# Variants of a minibinder against a helix-turn-helix transcriptional regulator from Burkholderiales

The target is a helix-turn-helix transcriptional regulator from Burkholderiales, possibly one domain of a longer protein.

Target sequence: MYDFPVRTAMQLPIFVRAFRKQAGYTQAQAAVRLGVTQQSYSALERNADKMSAERLLQVLSIFGADVILRDRTAYLKEQKLREQDEPALLW

Starting design, a 93-residue minibinder: LREELIRAFRDYRAAYERVMRGEPGSIEELRRAIKAFREALKPYLNAKGGSDPARFMYYVLEEIEEVLDEISKEELEAFFESQKRQFKAEMAQ

The two are predicted to dock like this:
């Protein structure tokens, strides 16, 4: 299980393509599931930073990806406490 | 096999740190280290089917490798810190 914070819109095309590939979908297969042409899907994916929120959630759902809204300050504080409690790792 | 994966991750981290310091030639060193880490991940792709953490890491690294000349330091830091967290979690199991 893993999370990747999305801090800028430029990261969205990177993550959408990675989630599609991880799920094993070609662009053509993703297009079928979304109800669009392959050409339209390719453009949506390339411009994922410009998708509406509704469209982005729809696409990510096809690939089994959740969108989590998380309090950054509280999360980072908890992560620091966990790192202090764990044995040292080589990395 | 596992030792090689850990070594490849350490090399990736070291190259990432040089980029964050702005050292000359460090972007190309990072590109090479990312490729080497992706290659080290290949034996692990798969095996559990579908949503394999190694497979997701592999594809994220593939995408990052292509845009290294364009990515900001803030974006690179976000990717690296997330991958470090996930890699640590996997190696602890």
């Amino acid at each position: 299980m893993y999370d990747f914070p999305v801090r800028t819109a430029m990261q969205l095309p990177i993550f959408v393509r990675a989630f599609r590939k991880q799920a094993g979908y070609t662009q053509a297969q993703a297009a079928v599931r979304l109800g669009v042409t392959q050409q339209s899907y390719s453009a949506l994916e390339r411009n994922a930073d410009k998708m509406s929120a509704e469209r982005l959630l729809q696409v990510l759902s096809i690939f089994g990806a959740d969108v989590i809204l998380r309090d950054r300050t509280a999360y980072l504080k908890e992560q620091k406490l966990r790192e202090q409690d764990e044995p040292a790792l080589l990395w | 096999l596992r030792e090689e994966l850990i070594r490849a991750f350490r090399d990736y981290r070291a190259a990432y740190e040089r980029v964050m310091r702005g050292e000359p030639g460090s972007i190309e060193e990072l590109r090479r280290a990312i490729k080497a880490f992706r290659e080290a991940l290949k034996p692990y792709l798969n095996a559990k089917g579908g949503s394999d953490p190694a497979r997701f890491m592999y594809y994220v690294l593939e995408e990052i490798e292509e845009v290294l000349d364009e990515i900001s330091k803030e974006e690179l830091e976000a990717f690296f810190e997330s991958q470090k967290r996930q890699f640590k979690a996997e190696m602890a199991q």

Every structure and every outcome described here is the output of a structure prediction model, and none has been tested at the bench.

1. The first variant is p.Arg13Asn, in helix 1 of the binder. In the working design, here still the starting design, the Arg13 side chain hydrogen-bonds to the backbone of the target's Trp91. The substitution is predicted to be tolerated, ranking level with its parent, and the working design stays as it was. Asn13 only grazes Trp91. Asparagine is shorter than arginine and probably cannot keep the hydrogen bond, which suggests that this one bond contributes little by itself.

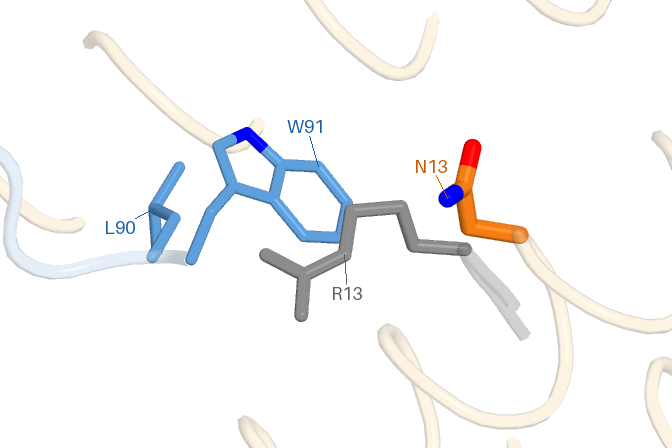
Close-up of p.Arg13Asn with the target's Leu90 and Trp91; the old side chain is gray, the new one orange and the target's residues blue. Each close-up shows one of several predicted models, with close polar atoms joined by dashes; the description keeps to bonds found in a majority of the models.

2. Next comes p.Arg85Asn, in helix 4. Arg85 hydrogen-bonds to the target's Tyr75 but also sits close to the target's Arg70, a like charge. The variant scores about the same as the working design, so Arg85 is kept. Asn85 has only slight contact with the target's Tyr75 and Gln79. One reading is that losing the hydrogen bond is offset by relieving the repulsion between the two arginines.

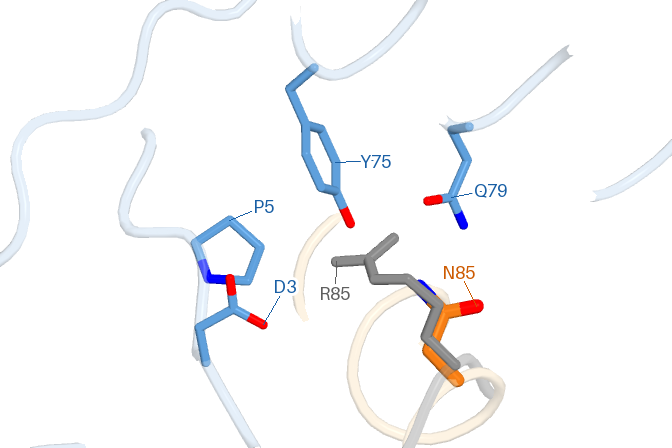
Close-up of p.Arg85Asn with the target's Asp3, Pro5, Tyr75 and Gln79.

3. p.Glu63Ile replaces an acidic residue in helix 3. Glu63 forms salt bridges with the target's Arg17 and Lys21 and lies against Ile14 and Arg17. No real change in rank follows, and Glu63 stays. The binder does, however, settle into a different pose, in which Ile63 rests against the target's Phe4, Phe15 and Ala18. Apolar contacts may be standing in for the lost charge pairs, but because the pose shifts, this is not a clean comparison of the two side chains.

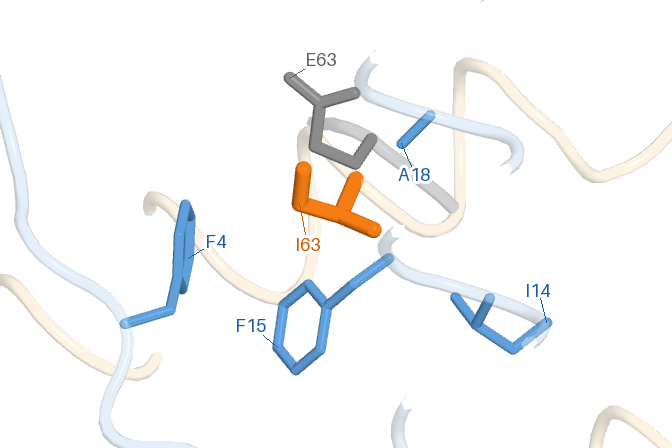
Close-up of p.Glu63Ile, with the old binder laid onto the new pose, and the target's Phe4, Ile14, Phe15 and Ala18.

4. p.Glu75Asp shortens an acidic side chain in helix 4. Glu75 hydrogen-bonds to the target's Thr8 and lies against Thr8 and Met10. This variant ranks better than the working design and replaces it, so Asp75 is carried forward. Asp75 keeps both the hydrogen bond and the contact with Thr8 but gives up Met10. The acidic group that pairs with the threonine is preserved, though the contacts do not show why the shorter version should be preferred.

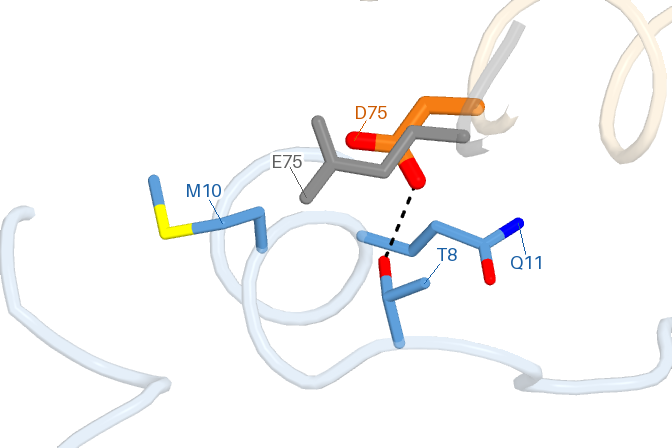
Close-up of p.Glu75Asp with the target's Thr8, Met10 and Gln11.

5. p.Ser82Ala removes a hydroxyl from helix 4, where Ser82 makes only light contact with the target's Phe4 and Pro5. The prediction is neutral: the variant matches the working design, and Ser82 remains. Ala82 sits against Phe4, and the binder's Gln83 now does so too. Both side chains at position 82 are small, so the swap probably changes little at this surface.

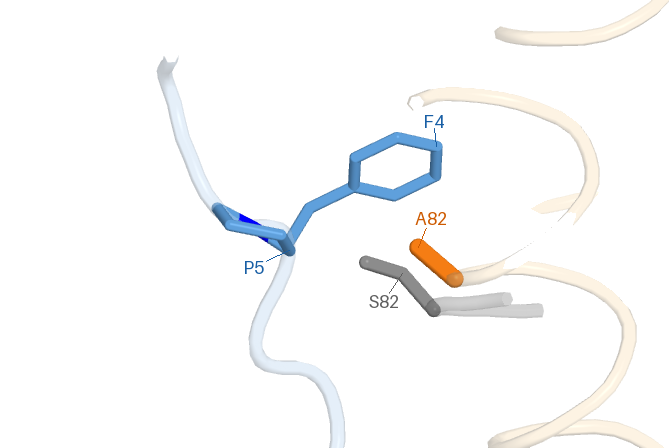
Close-up of p.Ser82Ala with the target's Phe4 and Pro5.

6. p.Ile64Leu is in helix 3, at a position with no lasting contact with the target. It scores on a par with the working design and is not adopted. Leu64 does not reach the target either, although the binder's Glu74 now lies against the target's Thr8. Isoleucine and leucine are isomers of equal size and similar greasiness, which fits the absence of any clear effect.

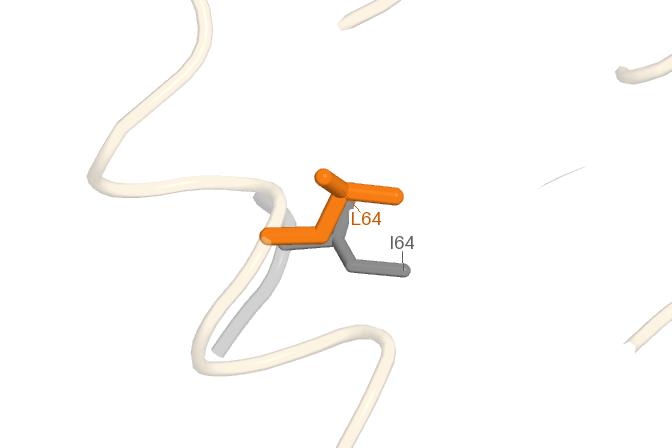
Close-up of p.Ile64Leu, where no target residue is close enough to be drawn.

7. p.Phe79Leu trades an aromatic ring in helix 4 for a smaller branched side chain. Phe79 lies against the target's Gln11, Ile14 and Phe15. The substitution is predicted to be tolerated, with no clear shift in rank, and Phe79 stays. Leu79 reaches the same three residues. Nearby, the binder's Val67 gains Met10 and Glu74 gains Thr8, while Asp75 no longer packs against Thr8. An apolar side chain seems to be enough here, aromatic or not.

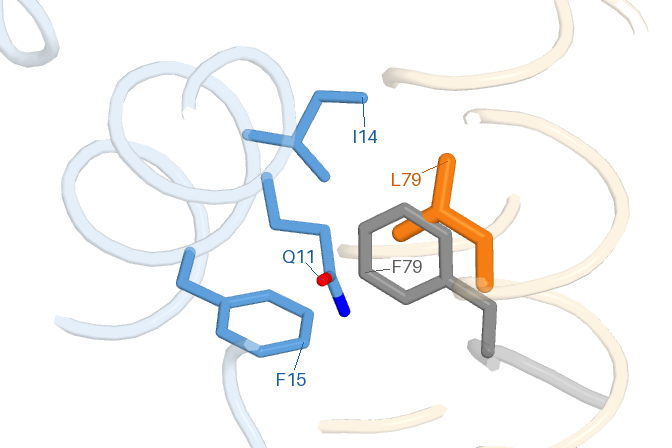
Close-up of p.Phe79Leu with the target's Gln11, Ile14 and Phe15.

8. p.Arg55Met exchanges a long charged side chain in helix 3 for a long apolar one. Arg55 has only a passing contact with the target's Gln22. The two designs rank essentially equal, and Arg55 is retained. Met55 settles against Gln22, the backbone of the binder's Phe56 hydrogen-bonds to Gln22, and Glu74 lies against Thr8. Charge at position 55 therefore appears dispensable, at least when the replacement is also long.

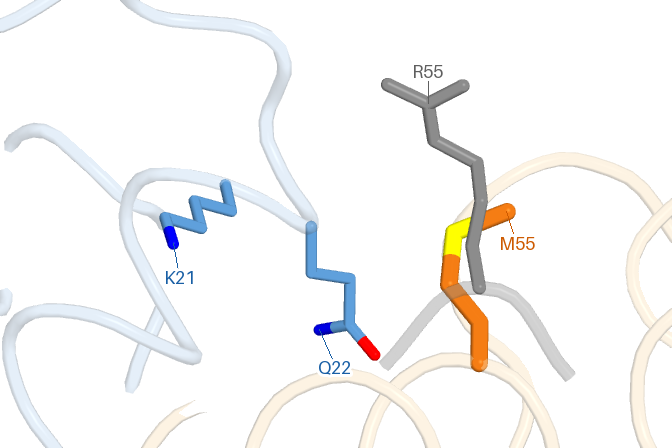
Close-up of p.Arg55Met with the target's Lys21 and Gln22.

9. p.Glu74Met is at the start of helix 4, where Glu74 lightly touches the target's Thr8. The variant is predicted to be strongly damaging, falling far below the working design, and is dropped. The model no longer places the binder on the target with any confidence, so there are no new contacts to interpret. So slight a contact with Thr8 does not account for so large a loss, and its cause remains open.

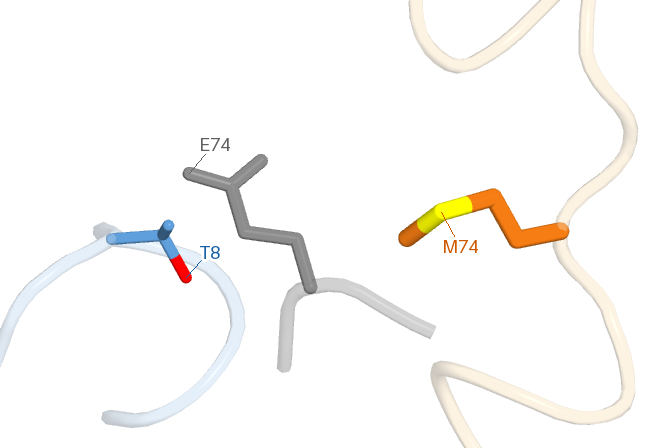
Close-up of p.Glu74Met, with the variant laid onto the earlier design's pose, and the target's Thr8.

10. p.Glu29Ala removes a negative charge from helix 2, at a position with no steady contact with the target. It neither gains nor loses appreciably in rank, and Glu29 stays. Ala29 makes no contact of its own, while the Arg55 side chain now hydrogen-bonds to the backbone of the target's Gln22. A residue this far from the interface would be expected to have little direct influence on it.

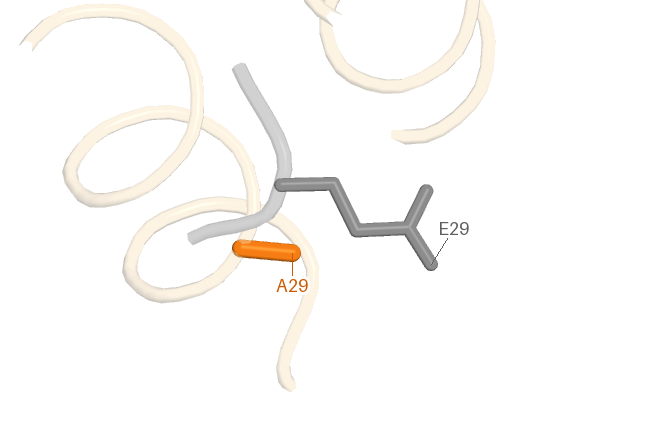
Close-up of p.Glu29Ala, where no target residue is close enough to be drawn.

11. p.Pro53Gly is in helix 3, where Pro53 lies against the target's Tyr2. The variant scores above the working design and takes its place, so Gly53 now joins Asp75. Having no side chain, Gly53 loses the contact with Tyr2, while the binder's Ser82 comes to rest against Phe4. A small contact gained for one lost does not explain the improvement; the backbone may simply settle differently with glycine here.

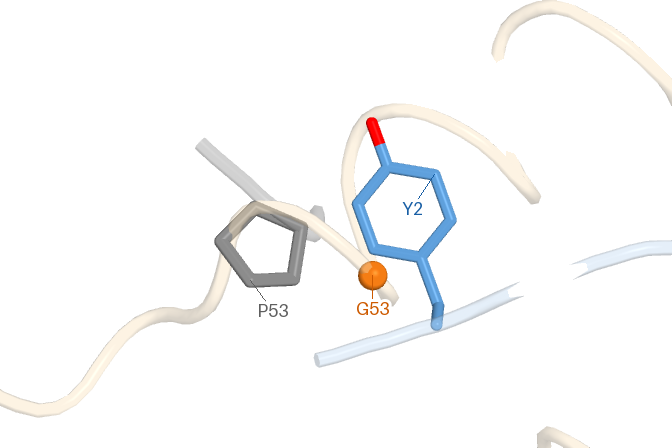
Close-up of p.Pro53Gly with the target's Tyr2.

12. p.Ile71Met changes the loop before helix 4, where Ile71 has no lasting contact with the target. The substitution is predicted to be advantageous, and Met71 is carried forward. Met71 itself just reaches the target's Met10, but the binder's Val67 and Asp75 now lie against Met10 as well, and the Arg85 side chain hydrogen-bonds to the backbone of Asp3. Arg10 loses its hydrogen bond to the backbone of Leu90. A longer, flexible apolar side chain plausibly suits the neighbourhood of Met10.

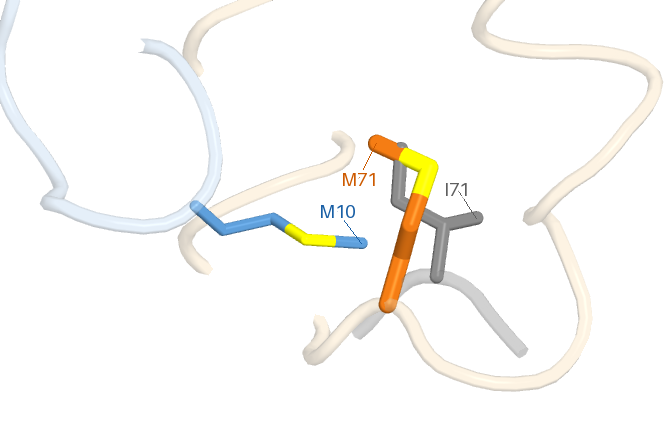
Close-up of p.Ile71Met with the target's Met10.

13. p.Lys88Ile replaces a charged residue near the end of helix 4 with an apolar one. Lys88 lies against the target's Leu89. This variant ranks worse than the working design, and Lys88 is kept. Ile88 still rests against Leu89, whereas Ser82 loses its contact with Phe4. As the direct contact survives, it cannot explain the decline; the lost positive charge may matter, but nothing in the contacts confirms it.

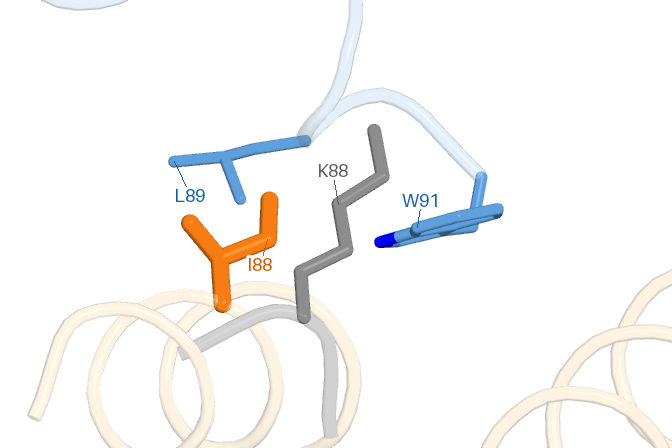
Close-up of p.Lys88Ile with the target's Leu89 and Trp91.

14. p.Gln83Leu swaps a polar side chain in helix 4 for an apolar one of similar reach. Gln83 just brushes the target's Phe4. The variant outranks the working design and replaces it, so Leu83 joins Asp75, Gly53 and Met71. Leu83 now packs firmly against Phe4. An aromatic ring is generally a better partner for a greasy side chain than for a polar amide, which probably accounts for at least part of the gain.

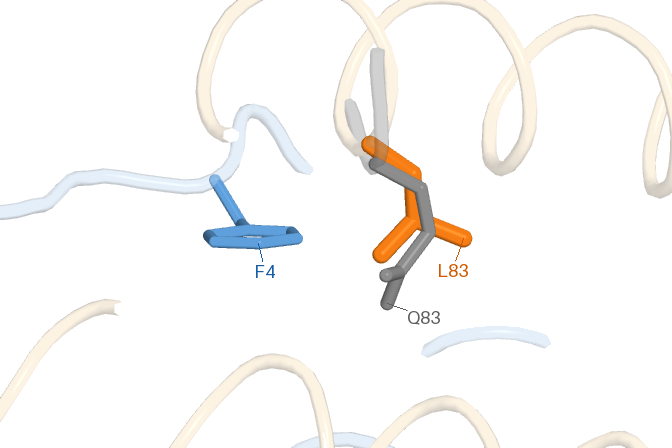
Close-up of p.Gln83Leu with the target's Phe4.

15. p.Ser82Ala is tried a second time, now beside Leu83 and with Gly53 and Met71 also in place. Ser82 here lies against the target's Phe4. This time the substitution scores below the working design, and Ser82 stays. Ala82 keeps its contact with Phe4, but Met71 lets go of Met10 and Ala78 of Arg7. The effect thus depends on the surrounding sequence, and the loss seems to lie in neighbouring contacts rather than at position 82 itself.

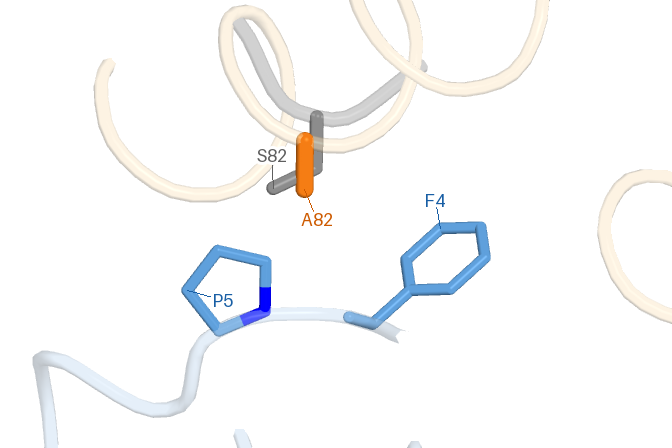
Close-up of p.Ser82Ala, in the later background, with the target's Phe4 and Pro5.

16. p.Ala89Lys adds a positive charge to helix 4, at a position that does not steadily contact the target. The result is a tie with the working design, and Ala89 remains. Lys89 forms a salt bridge with the target's Asp3, and Val67 packs against Ile14. A salt bridge at a protein surface often brings little net benefit, because both charges must give up water to form it, and that may be the case here.

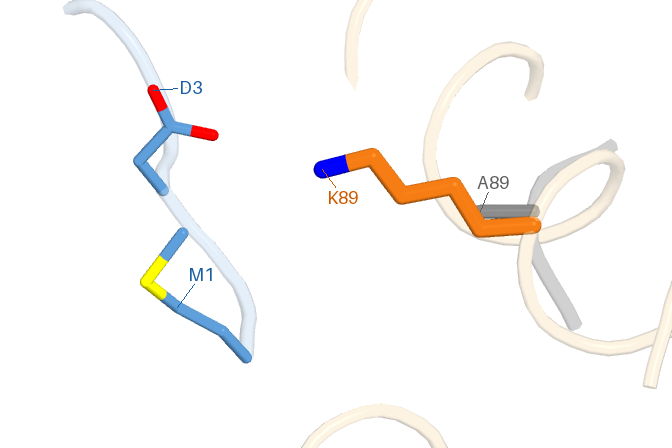
Close-up of p.Ala89Lys with the target's Met1 and Asp3.

17. p.Arg55Ser returns to position 55 in helix 3, this time with a short polar side chain. Arg55 now lies against the target's Gln22. The variant is predicted to be damaging, a plain step down, and Arg55 is kept. Ser55 scarcely reaches Gln22, and the binder's Asp52 loses its contact with Tyr2. Since methionine was tolerated here, length may matter more than charge, although the methionine was tested in an earlier background.

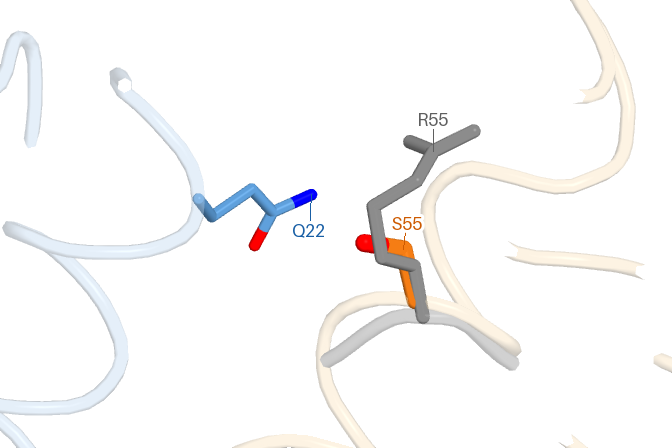
Close-up of p.Arg55Ser with the target's Gln22.

18. p.Phe56Tyr adds a hydroxyl to the aromatic ring at position 56 in helix 3. Phe56 lies against the target's Tyr2, Phe4, Phe15, Ala18, Phe19 and Gln22. The variant ranks far worse than the working design and is not adopted. Tyr56 loses Phe15 and Ala18, the Asp52 backbone loses its hydrogen bond to Gln22, and Leu83 and Gln86 both leave Phe4. New contacts from Arg55, Val60 and Ser82 do not make up for this. A polar hydroxyl is probably unwelcome in so apolar a pocket.

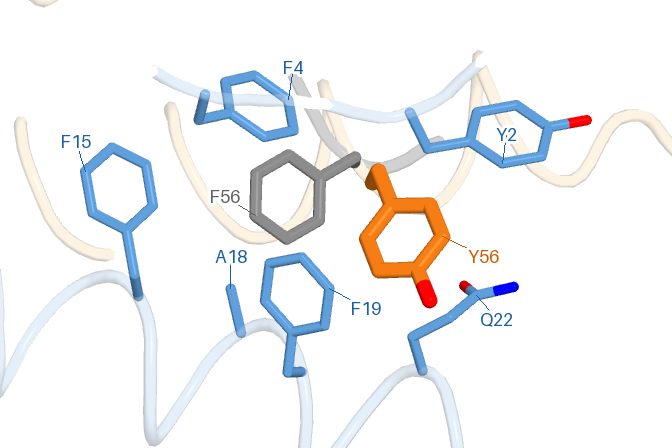
Close-up of p.Phe56Tyr with the target's Tyr2, Phe4, Phe15, Ala18, Phe19 and Gln22.

The best design overall is therefore the one carrying p.Pro53Gly, p.Ile71Met, p.Glu75Asp and p.Gln83Leu, and it is predicted to rank far above the starting design.

Final design: LREELIRAFRDYRAAYERVMRGEPGSIEELRRAIKAFREALKPYLNAKGGSDGARFMYYVLEEIEEVLDEMSKEDLEAFFESLKRQFKAEMAQ

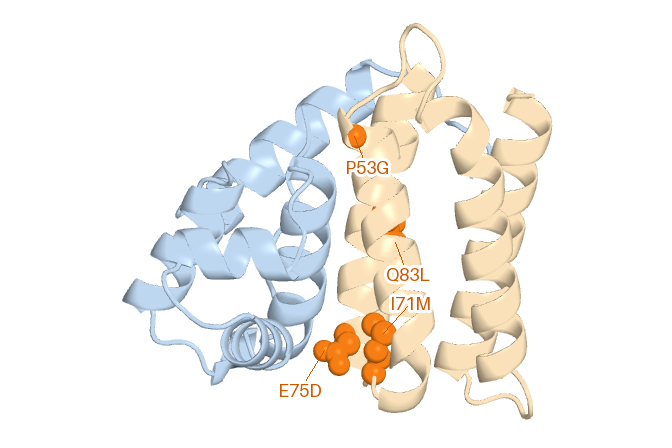
The whole final complex, with the target in pale blue, the binder in pale orange and the side chains that differ from the start as orange spheres.

## What this target wants from a binder

The predictions favor a binder that fills the target's apolar groove with greasy side chains and surrounds it with well-placed polar ones. The centre is Phe56, which meets Tyr2, Phe4, Phe15, Ala18, Phe19 and Gln22 of the target. It should stay a purely apolar aromatic, since even one added hydroxyl is predicted to be very costly. Position 79, facing Gln11, Ile14 and Phe15, also calls for an apolar side chain, but leucine serves about as well as phenylalanine.

Around the target's Phe4, leucine at position 83 is favored over glutamine. Serine is the safer choice at position 82: alanine was neutral in an early background and harmful in a later one. Near Met10, methionine at position 71 is preferred to isoleucine.

Among the polar positions, 75 should be acidic to hydrogen-bond with Thr8, with aspartate ranking above glutamate. Position 55 needs enough length to cover Gln22; arginine and methionine are acceptable, serine is not. Glu63 pairs with Arg17 and Lys21, but isoleucine was tolerated through a changed pose, so the charge is not strictly required. Lys88, beside the target's C-terminal end, is better left alone than made apolar.

Some hydrogen bonds look expendable. Arg13 and Arg85 could each become asparagine in the starting design without a clear penalty, although Arg85 later gains a salt bridge with Asp3 and has not been retested there. Adding a further salt bridge to Asp3 from position 89 brought no clear benefit.

Two results are worth remembering without a firm explanation. Glycine is preferred to proline at position 53 despite losing contact with Tyr2, and methionine at position 74 is predicted to be severely damaging although Glu74 hardly meets the target. Contacts alone, then, do not capture everything the predictions reward. What they advise against most clearly is a polar group in the Phe56 pocket, a short side chain at position 55, and methionine at position 74.